# Fitting a helical minibinder to dihydropteroate synthase

A loop tyrosine, with a phenylalanine beside it, marked one edge of the binding site on the target, dihydropteroate synthase from Thermoanaerobacteraceae. The binder was a helical protein of 77 residues. All structures and binding effects described here were predicted by computation, and none was measured.

Target sequence: MKSEILKIDNLSEAKNELKKLNIEDVSVAIMASKAVFCVIKLKDVHPAAANIIKQEMLALGGEAAVERGCINMSIEKSQVVIMGTLKQYLKLLSKLKMQSGYFGLDIVIKEISEKIEPLLN

Starting binder sequence: SVQAEGRRLMSQLERLVARVQANREVFTEADLRELLQLTMAVRDVLRGGKVKDPQEVAKKLTAVRRDAEEKIERARQ

The two are predicted to dock like this:
């Protein structure tokens, strides 16, 4: 038995690797977004928005790190480091849009969308 | 509808959070934690969660808002 680390930077590369397994195109399409990982740093995020992002991403099986003062809103703005798969980011965007228009979440949605757009190729 | 009530509550909450942040020195760490807990409760109403009665959340928001304004007013005297 042998192994290797794959470097997969976008959806096309993920699909190409999965197609080597002789699985159906529909199954490849479903799985490929789980093989693309991305870390996004956001700056100047309202602490309420930061907490919302963290809770939503944790529920999706991803992660988000926020500054200490976010837990009790003791800071005015936070950096947020989001960590997850492309699939988790797509689901995160869907969840955040349900809550859009508050605490600057519209801007967060736009930023995340723009950063993952090249990965969807 | 529940989503319309959630949006109304979230708008009121956003204004309260801005008010508290502008007068942050008046509030304790415990006050700020309560505000975050209320924020998450209002979010759950907006998402249509089954965690809490929207009317109970609305009553809590009214109470927290009243207490916050009293603290701000007291500090200005």
């Amino acid at each position: 038995m042998k192994s290797e680390i794959l470097k997969i930077d976008n959806l096309s590369e993920a699909k190409n690797e999965l197609k080597k397994l002789n699985i159906e195109d529909v199954s490849v399409a479903i799985m490929a977004s789980k093989a693309v990982f991305c870390v996004i740093k956001l700056k100047d995020v309202h602490p309420a928005a930061a907490n919302i992002i963290k809770q939503e991403m944790l529920a999706l099986g991803g992660e988000a790190a926020v500054e200490r003062g976010c837990i009790n809103m003791s800071i005015e703005k936070s950096q947020v480091v989001i960590m997850g798969t492309l699939k988790q980011y797509l689901k995160l965007l869907s969840k955040l849009k349900m809550q859009s228009g508050y605490f600057g979440l519209d801007i967060v949605i736009k930023e995340i969308s723009e950063k993952i757009e090249p990965l969807l190729n | 509808s529940v989503q319309a009530e959630g949006r109304r509550l979230m708008s009121q909450l956003e204004r309260l959070v801005a008010r508290v942040q502008a007068n942050r020195e008046v509030f304790t760490e415990a006050d700020l934690r309560e505000l975050l807990q209320l924020t998450m409760a209002v979010r759950d109403v907006l998402r249509g969660g089954k965690v809490k009665d929207p009317q109970e959340v609305a009553k809590k928001l009214t109470a927290v808002r009243r207490d916050a304004e009293e603290k701000i007013e007291r500090a200005r005297q």

Binder helix 1 ran past the target's aromatic pair, Y102 and F103. Helix 2 stretched from target N72 and M73 across to target E56 and Q99. Each mutant was made from the baseline, meaning the best design so far, and compared with it.

## The aromatic loop and neighbouring helix 2 contacts

Carrying E14->I, the binder formed a predicted interaction far weaker than the baseline's. On helix 1, E14 had rested against target Y102 and F103 and hydrogen-bonded to the F103 backbone. An isoleucine side chain cannot make that bond, which may explain why the mutant had no reliable placement.

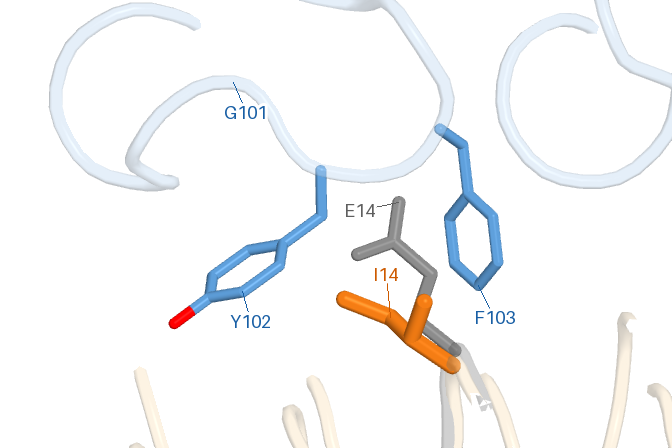
E14->I beside target Y102 and F103, with the old side chain gray, the new one orange and target residues blue. Here and below, any dashes link polar atoms that lie close in one sampled model; the text goes by what most predictions agree on, which may be fewer bonds.

The interaction made by the M10->L + R43->N + L46->K mutant lost much of its predicted strength. Binder M10 and L46 had both touched target Y102, while R43 had formed a salt bridge with target E56 and a hydrogen bond with target Q55. No dependable complex emerged, and the loss could not be assigned to one swap.

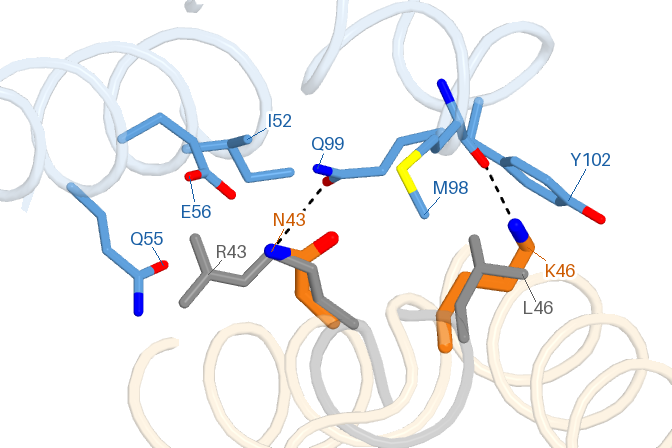
R43->N and L46->K near target I52, Q55, E56, Q99 and Y102.

With E29->T + L36->Q, the modelled association seemed to deteriorate sharply. On helix 2, E29 had hydrogen-bonded to target N72, and L36 had nestled among target N51, I71 and M73. A polar amide may have suited that largely greasy niche poorly, but the swaps came together and the new geometry was uncertain.

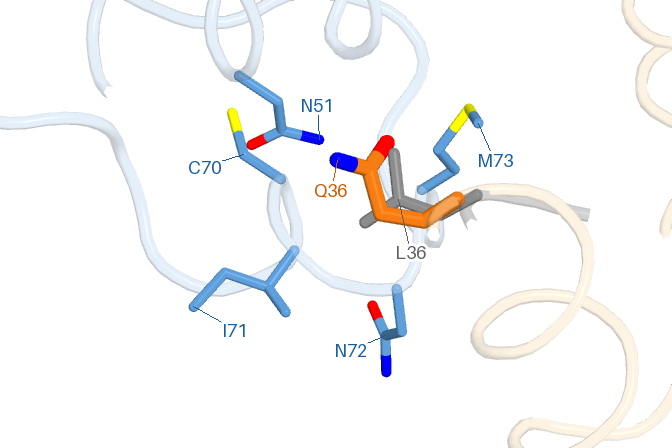
L36->Q among target N51, I71, N72 and M73.

M10->H, applied alone, yielded a far looser binder in the prediction. The flexible, nonpolar methionine had lain against target Y102. Histidine's more polar, rigid ring was plausibly a poor substitute, although its contacts could not be established.

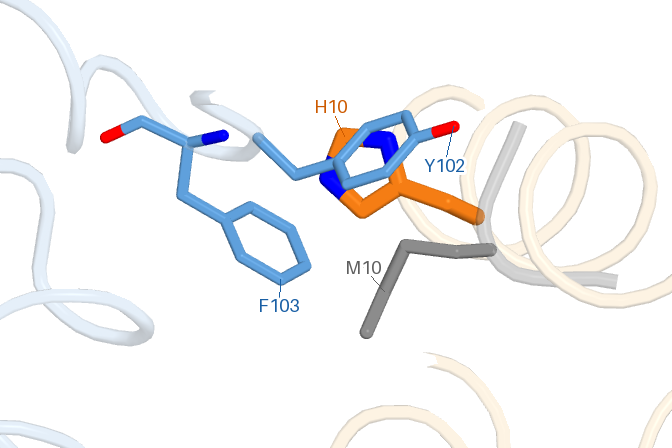
M10->H next to target Y102 and F103.

What L46->R did was greatly reduce predicted binding. Near the end of helix 2, the leucine had leaned on target Q99 and Y102. The mutant found no convincing fit, suggesting that a long, positive side chain was unwelcome there, consistent with the earlier mutant containing lysine.

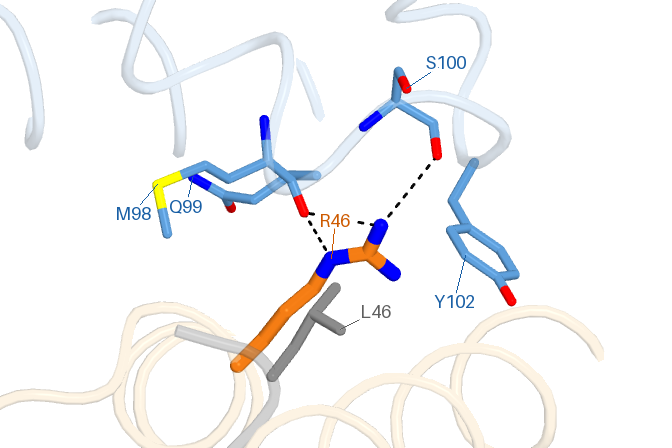
L46->R beside target M98, Q99 and Y102.

Carrying M10->F, the binder was computed to interact more weakly than the baseline. The setback was smaller than with histidine, perhaps because phenylalanine kept a nonpolar surface to offer target Y102. Its placement, however, remained unresolved.

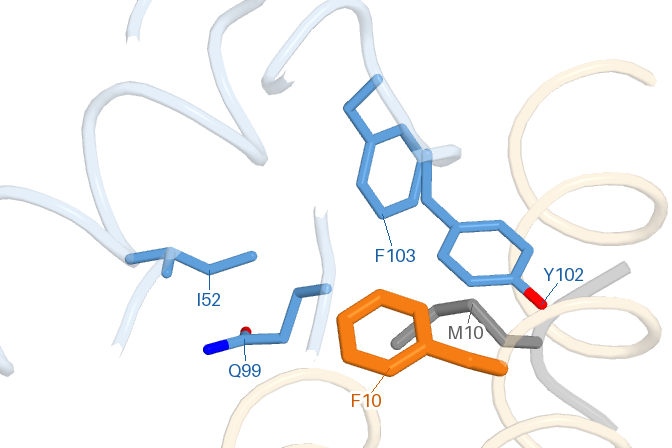
M10->F with target I52, Q99, Y102 and F103.

The interaction made by the R7->M + E14->D mutant lost predicted strength. Binder R7 had made a backbone hydrogen bond with target Y102. Aspartate kept the charge at position 14 but may have been too short to reach the target F103 backbone. Neither swap was isolated, and no trustworthy structure was available to check this.

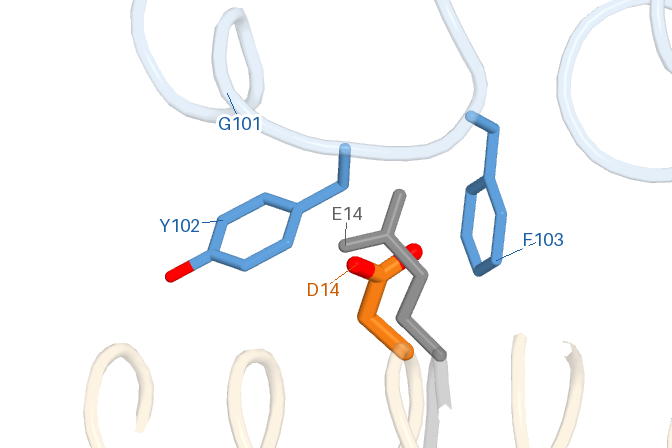
E14->D facing target G101, Y102 and F103.

## Helix 2 and the surface around target M73

With L32->G + T39->V, the modelled association seemed to improve greatly, and this mutant became the baseline. Binder L32 had pressed on target N72 and S74, whereas glycine only grazed target residues 71 to 73. At position 39, valine kept threonine's contact with target F103 but dropped target M73.

Binder R24 also lost its packing against target S74, and R43 its hydrogen bond to target Q55, so the contacts alone did not explain the gain. Less bulk at 32 may have let the helix settle, or a methyl in place of the hydroxyl at 39 may have suited the nonpolar surroundings.

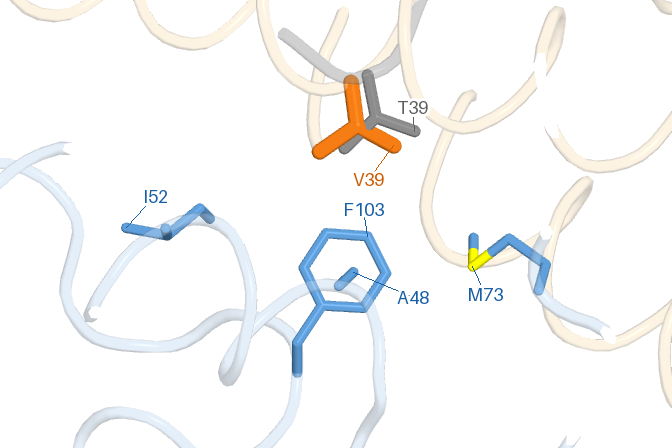
T39->V among target A48, I52, M73 and F103.

E14->F + E29->S + L35->W, applied to this baseline, yielded a far looser predicted binder with no well-defined docking. The swaps removed the glutamate that bonded to the target F103 backbone, shortened a side chain touching target N72, and put a bulky ring where leucine had met target M73. Any of these could have contributed.

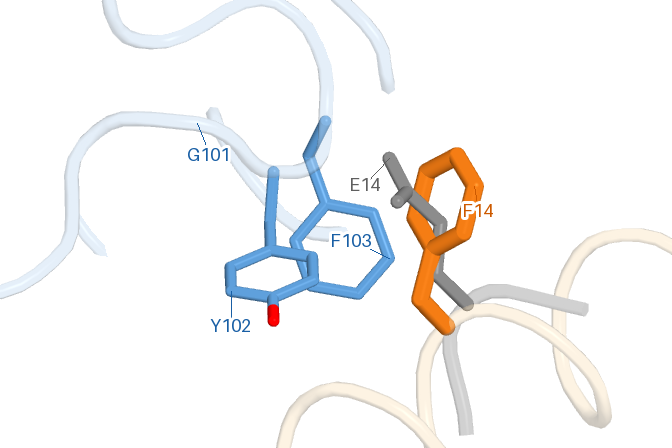
E14->F alongside target G101, Y102 and F103.

What L36->I did was boost predicted binding, and the swap was carried forward. In the baseline, leucine had reached target N51 and I71, and isoleucine added target A48 and M73. Binder V39 also gained target A48 and I52, while binder Q21 gained target M73. Branching nearer the backbone apparently allowed a closer fit across this patch.

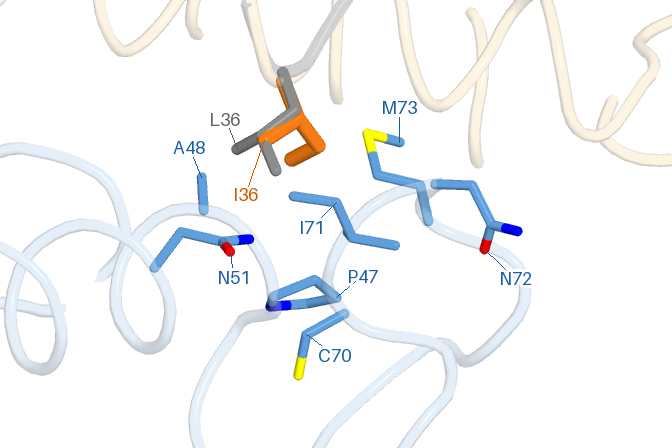
L36->I surrounded by target A48, N51, I71 and M73.

Carrying G32->L + M40->L, the binder formed a much weaker computed interaction. The restored L32 touched target N72 and M73, and L40 kept methionine's partners, target N51, I52 and Q55. Binder Q21 stopped packing against target H46, although binder R43 and R47 gained contacts. These shifts did not readily account for so large a loss.

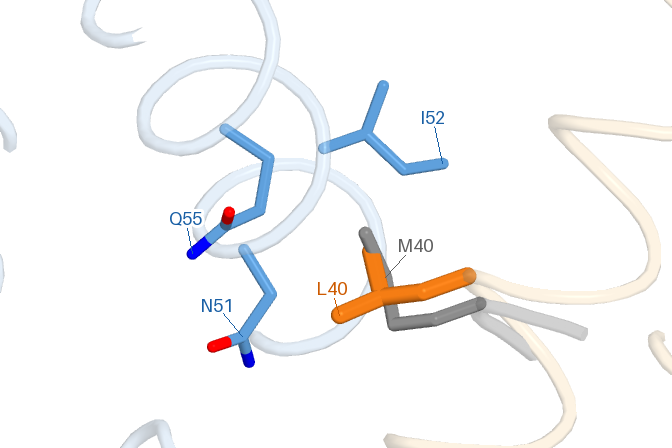
M40->L against target N51, I52 and Q55.

## The rims of the interface

The interaction made by the M10->L + E14->F + R47->E mutant lost strength in the model. L10 kept target Y102 but gave up target F103, which methionine had reached in this baseline. F14 touched both aromatic residues without the backbone hydrogen bond. At binder position 47, a salt bridge to target E56 became a pairing of like charges.

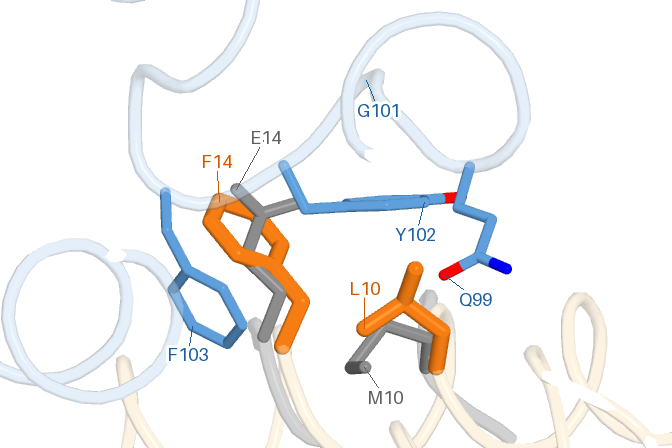
E14->F and M10->L around target Y102 and F103.

With Q21->K, the predicted association seemed to deteriorate. This helix 1 glutamine had hydrogen-bonded to target H46. Lysine stayed against target M73 but left H46 for target E76, forming a salt bridge and a backbone hydrogen bond, and binder R24 paired with E76 too. Charge pairs near solvent often contribute little, so they may not have repaid the loss of H46.

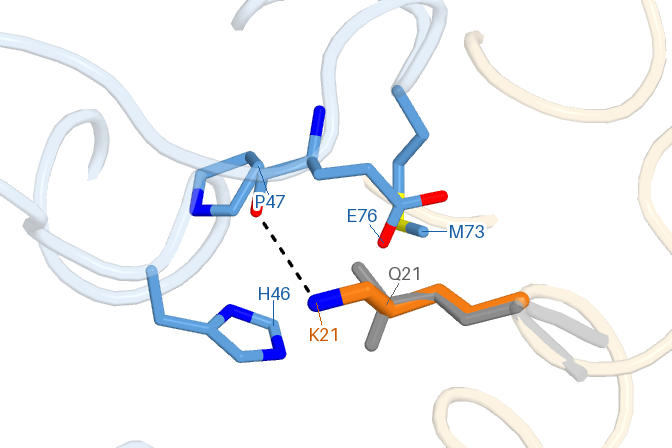
Q21->K near target H46, M73 and E76.

E29->D + L46->I + R47->E, applied together, yielded a tighter predicted binder, which became the baseline. D29 stayed on target N72, I46 added target M98 to leucine's contact with target Q99, and binder R24 gained a hydrogen bond to the target N72 backbone. E47 also reached target M98, though it traded the salt bridge with target E56 for a like-charge approach. The added contacts may have outweighed that repulsion, but no single swap could be credited.

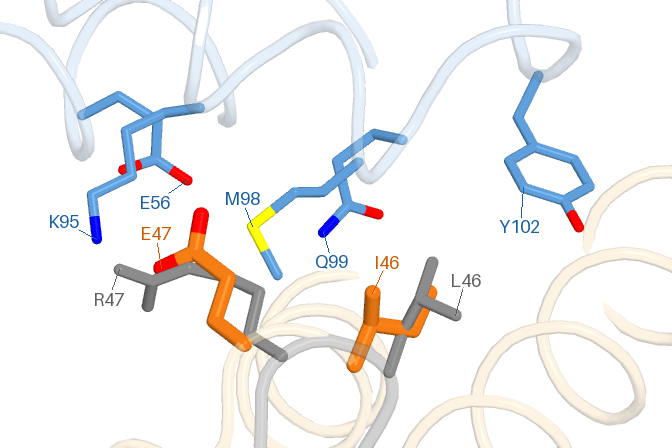
R47->E and L46->I near target E56, K95, M98 and Q99.

What S11->L + R24->L + E47->N did was reduce expected binding. L11 made fuller contact with target Y102 than serine had, and N47 exchanged target M98 for hydrogen bonds to target E56 and Q99. L24, however, lost arginine's hydrogen bonds to the backbone of target N72 and M73, a plausible but unisolated cause.

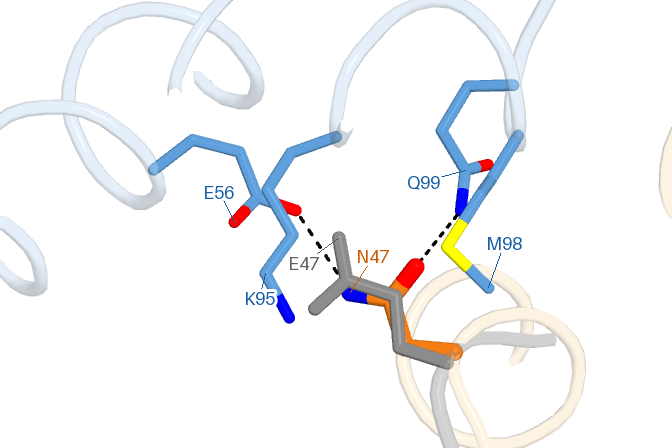
E47->N beside target E56, M98 and Q99.

## The patch at target I71 and N72

Carrying I36->F, the binder formed a weaker predicted interaction than the baseline. The ring kept target N51 and I71 but lost target A48 and M73, and binder V17, Q21 and L35 all lost M73 as well. The larger side chain probably disturbed the cluster around that methionine.

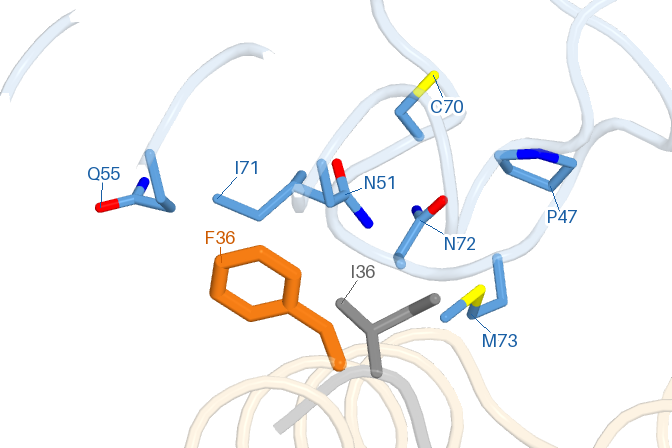
I36->F among target N51, I71 and M73.

The interaction made by the G32->L + R33->K + Q55->K mutant lost computed strength. L32 again met target N72 and M73, and K33 added target I71 to arginine's contact with N72. The binder's own position 55, on helix 3, had no lasting target contact before or after. Binder S11 gained a hydrogen bond to target Y102, but R24 lost its bonds to the target backbone, possibly because bulk at 32 crowded that stretch.

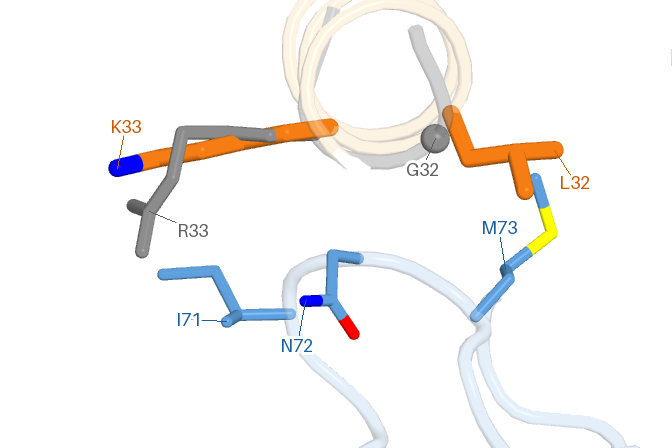
G32->L and R33->K beside target I71, N72 and M73.

## The interface as a whole

The best design carried E29->D + L32->G + L36->I + T39->V + L46->I + R47->E. Its interface was modelled with confidence, and its predicted binding was far better than that of the start.

Final binder sequence: SVQAEGRRLMSQLERLVARVQANREVFTDADGRELIQLVMAVRDVIEGGKVKDPQEVAKKLTAVRRDAEEKIERARQ

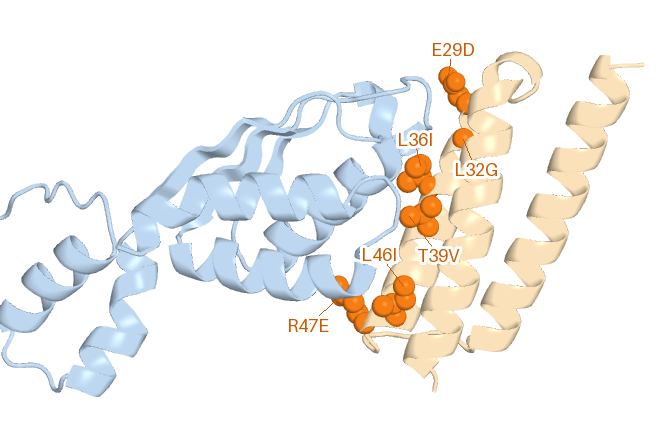
The final complex, with the target pale blue, the binder pale orange and side chains that differ from the start as orange spheres.

The predictions favored compact, branched, nonpolar side chains along binder helix 2: I36 against target A48, I71 and M73, V39 against target I52 and F103, and I46 against target M98 and Q99, with a small glycine at 32. Of these, only I36 was shown to help alone. Binder M40 and R43 covered target I52 and Q55, with R43 keeping its salt bridge to target E56.

On helix 1, they favored a flexible M10 at the target's aromatic pair, plus hydrogen-bonding side chains: E14 for the target F103 backbone, Q21 for target H46, and R24 for the backbone of target N72 and M73. They disfavored rings at binder positions 10 and 36, positive charge at 21 and 46, replacement of E14 and, on the evidence of combined swaps, leucine at 32.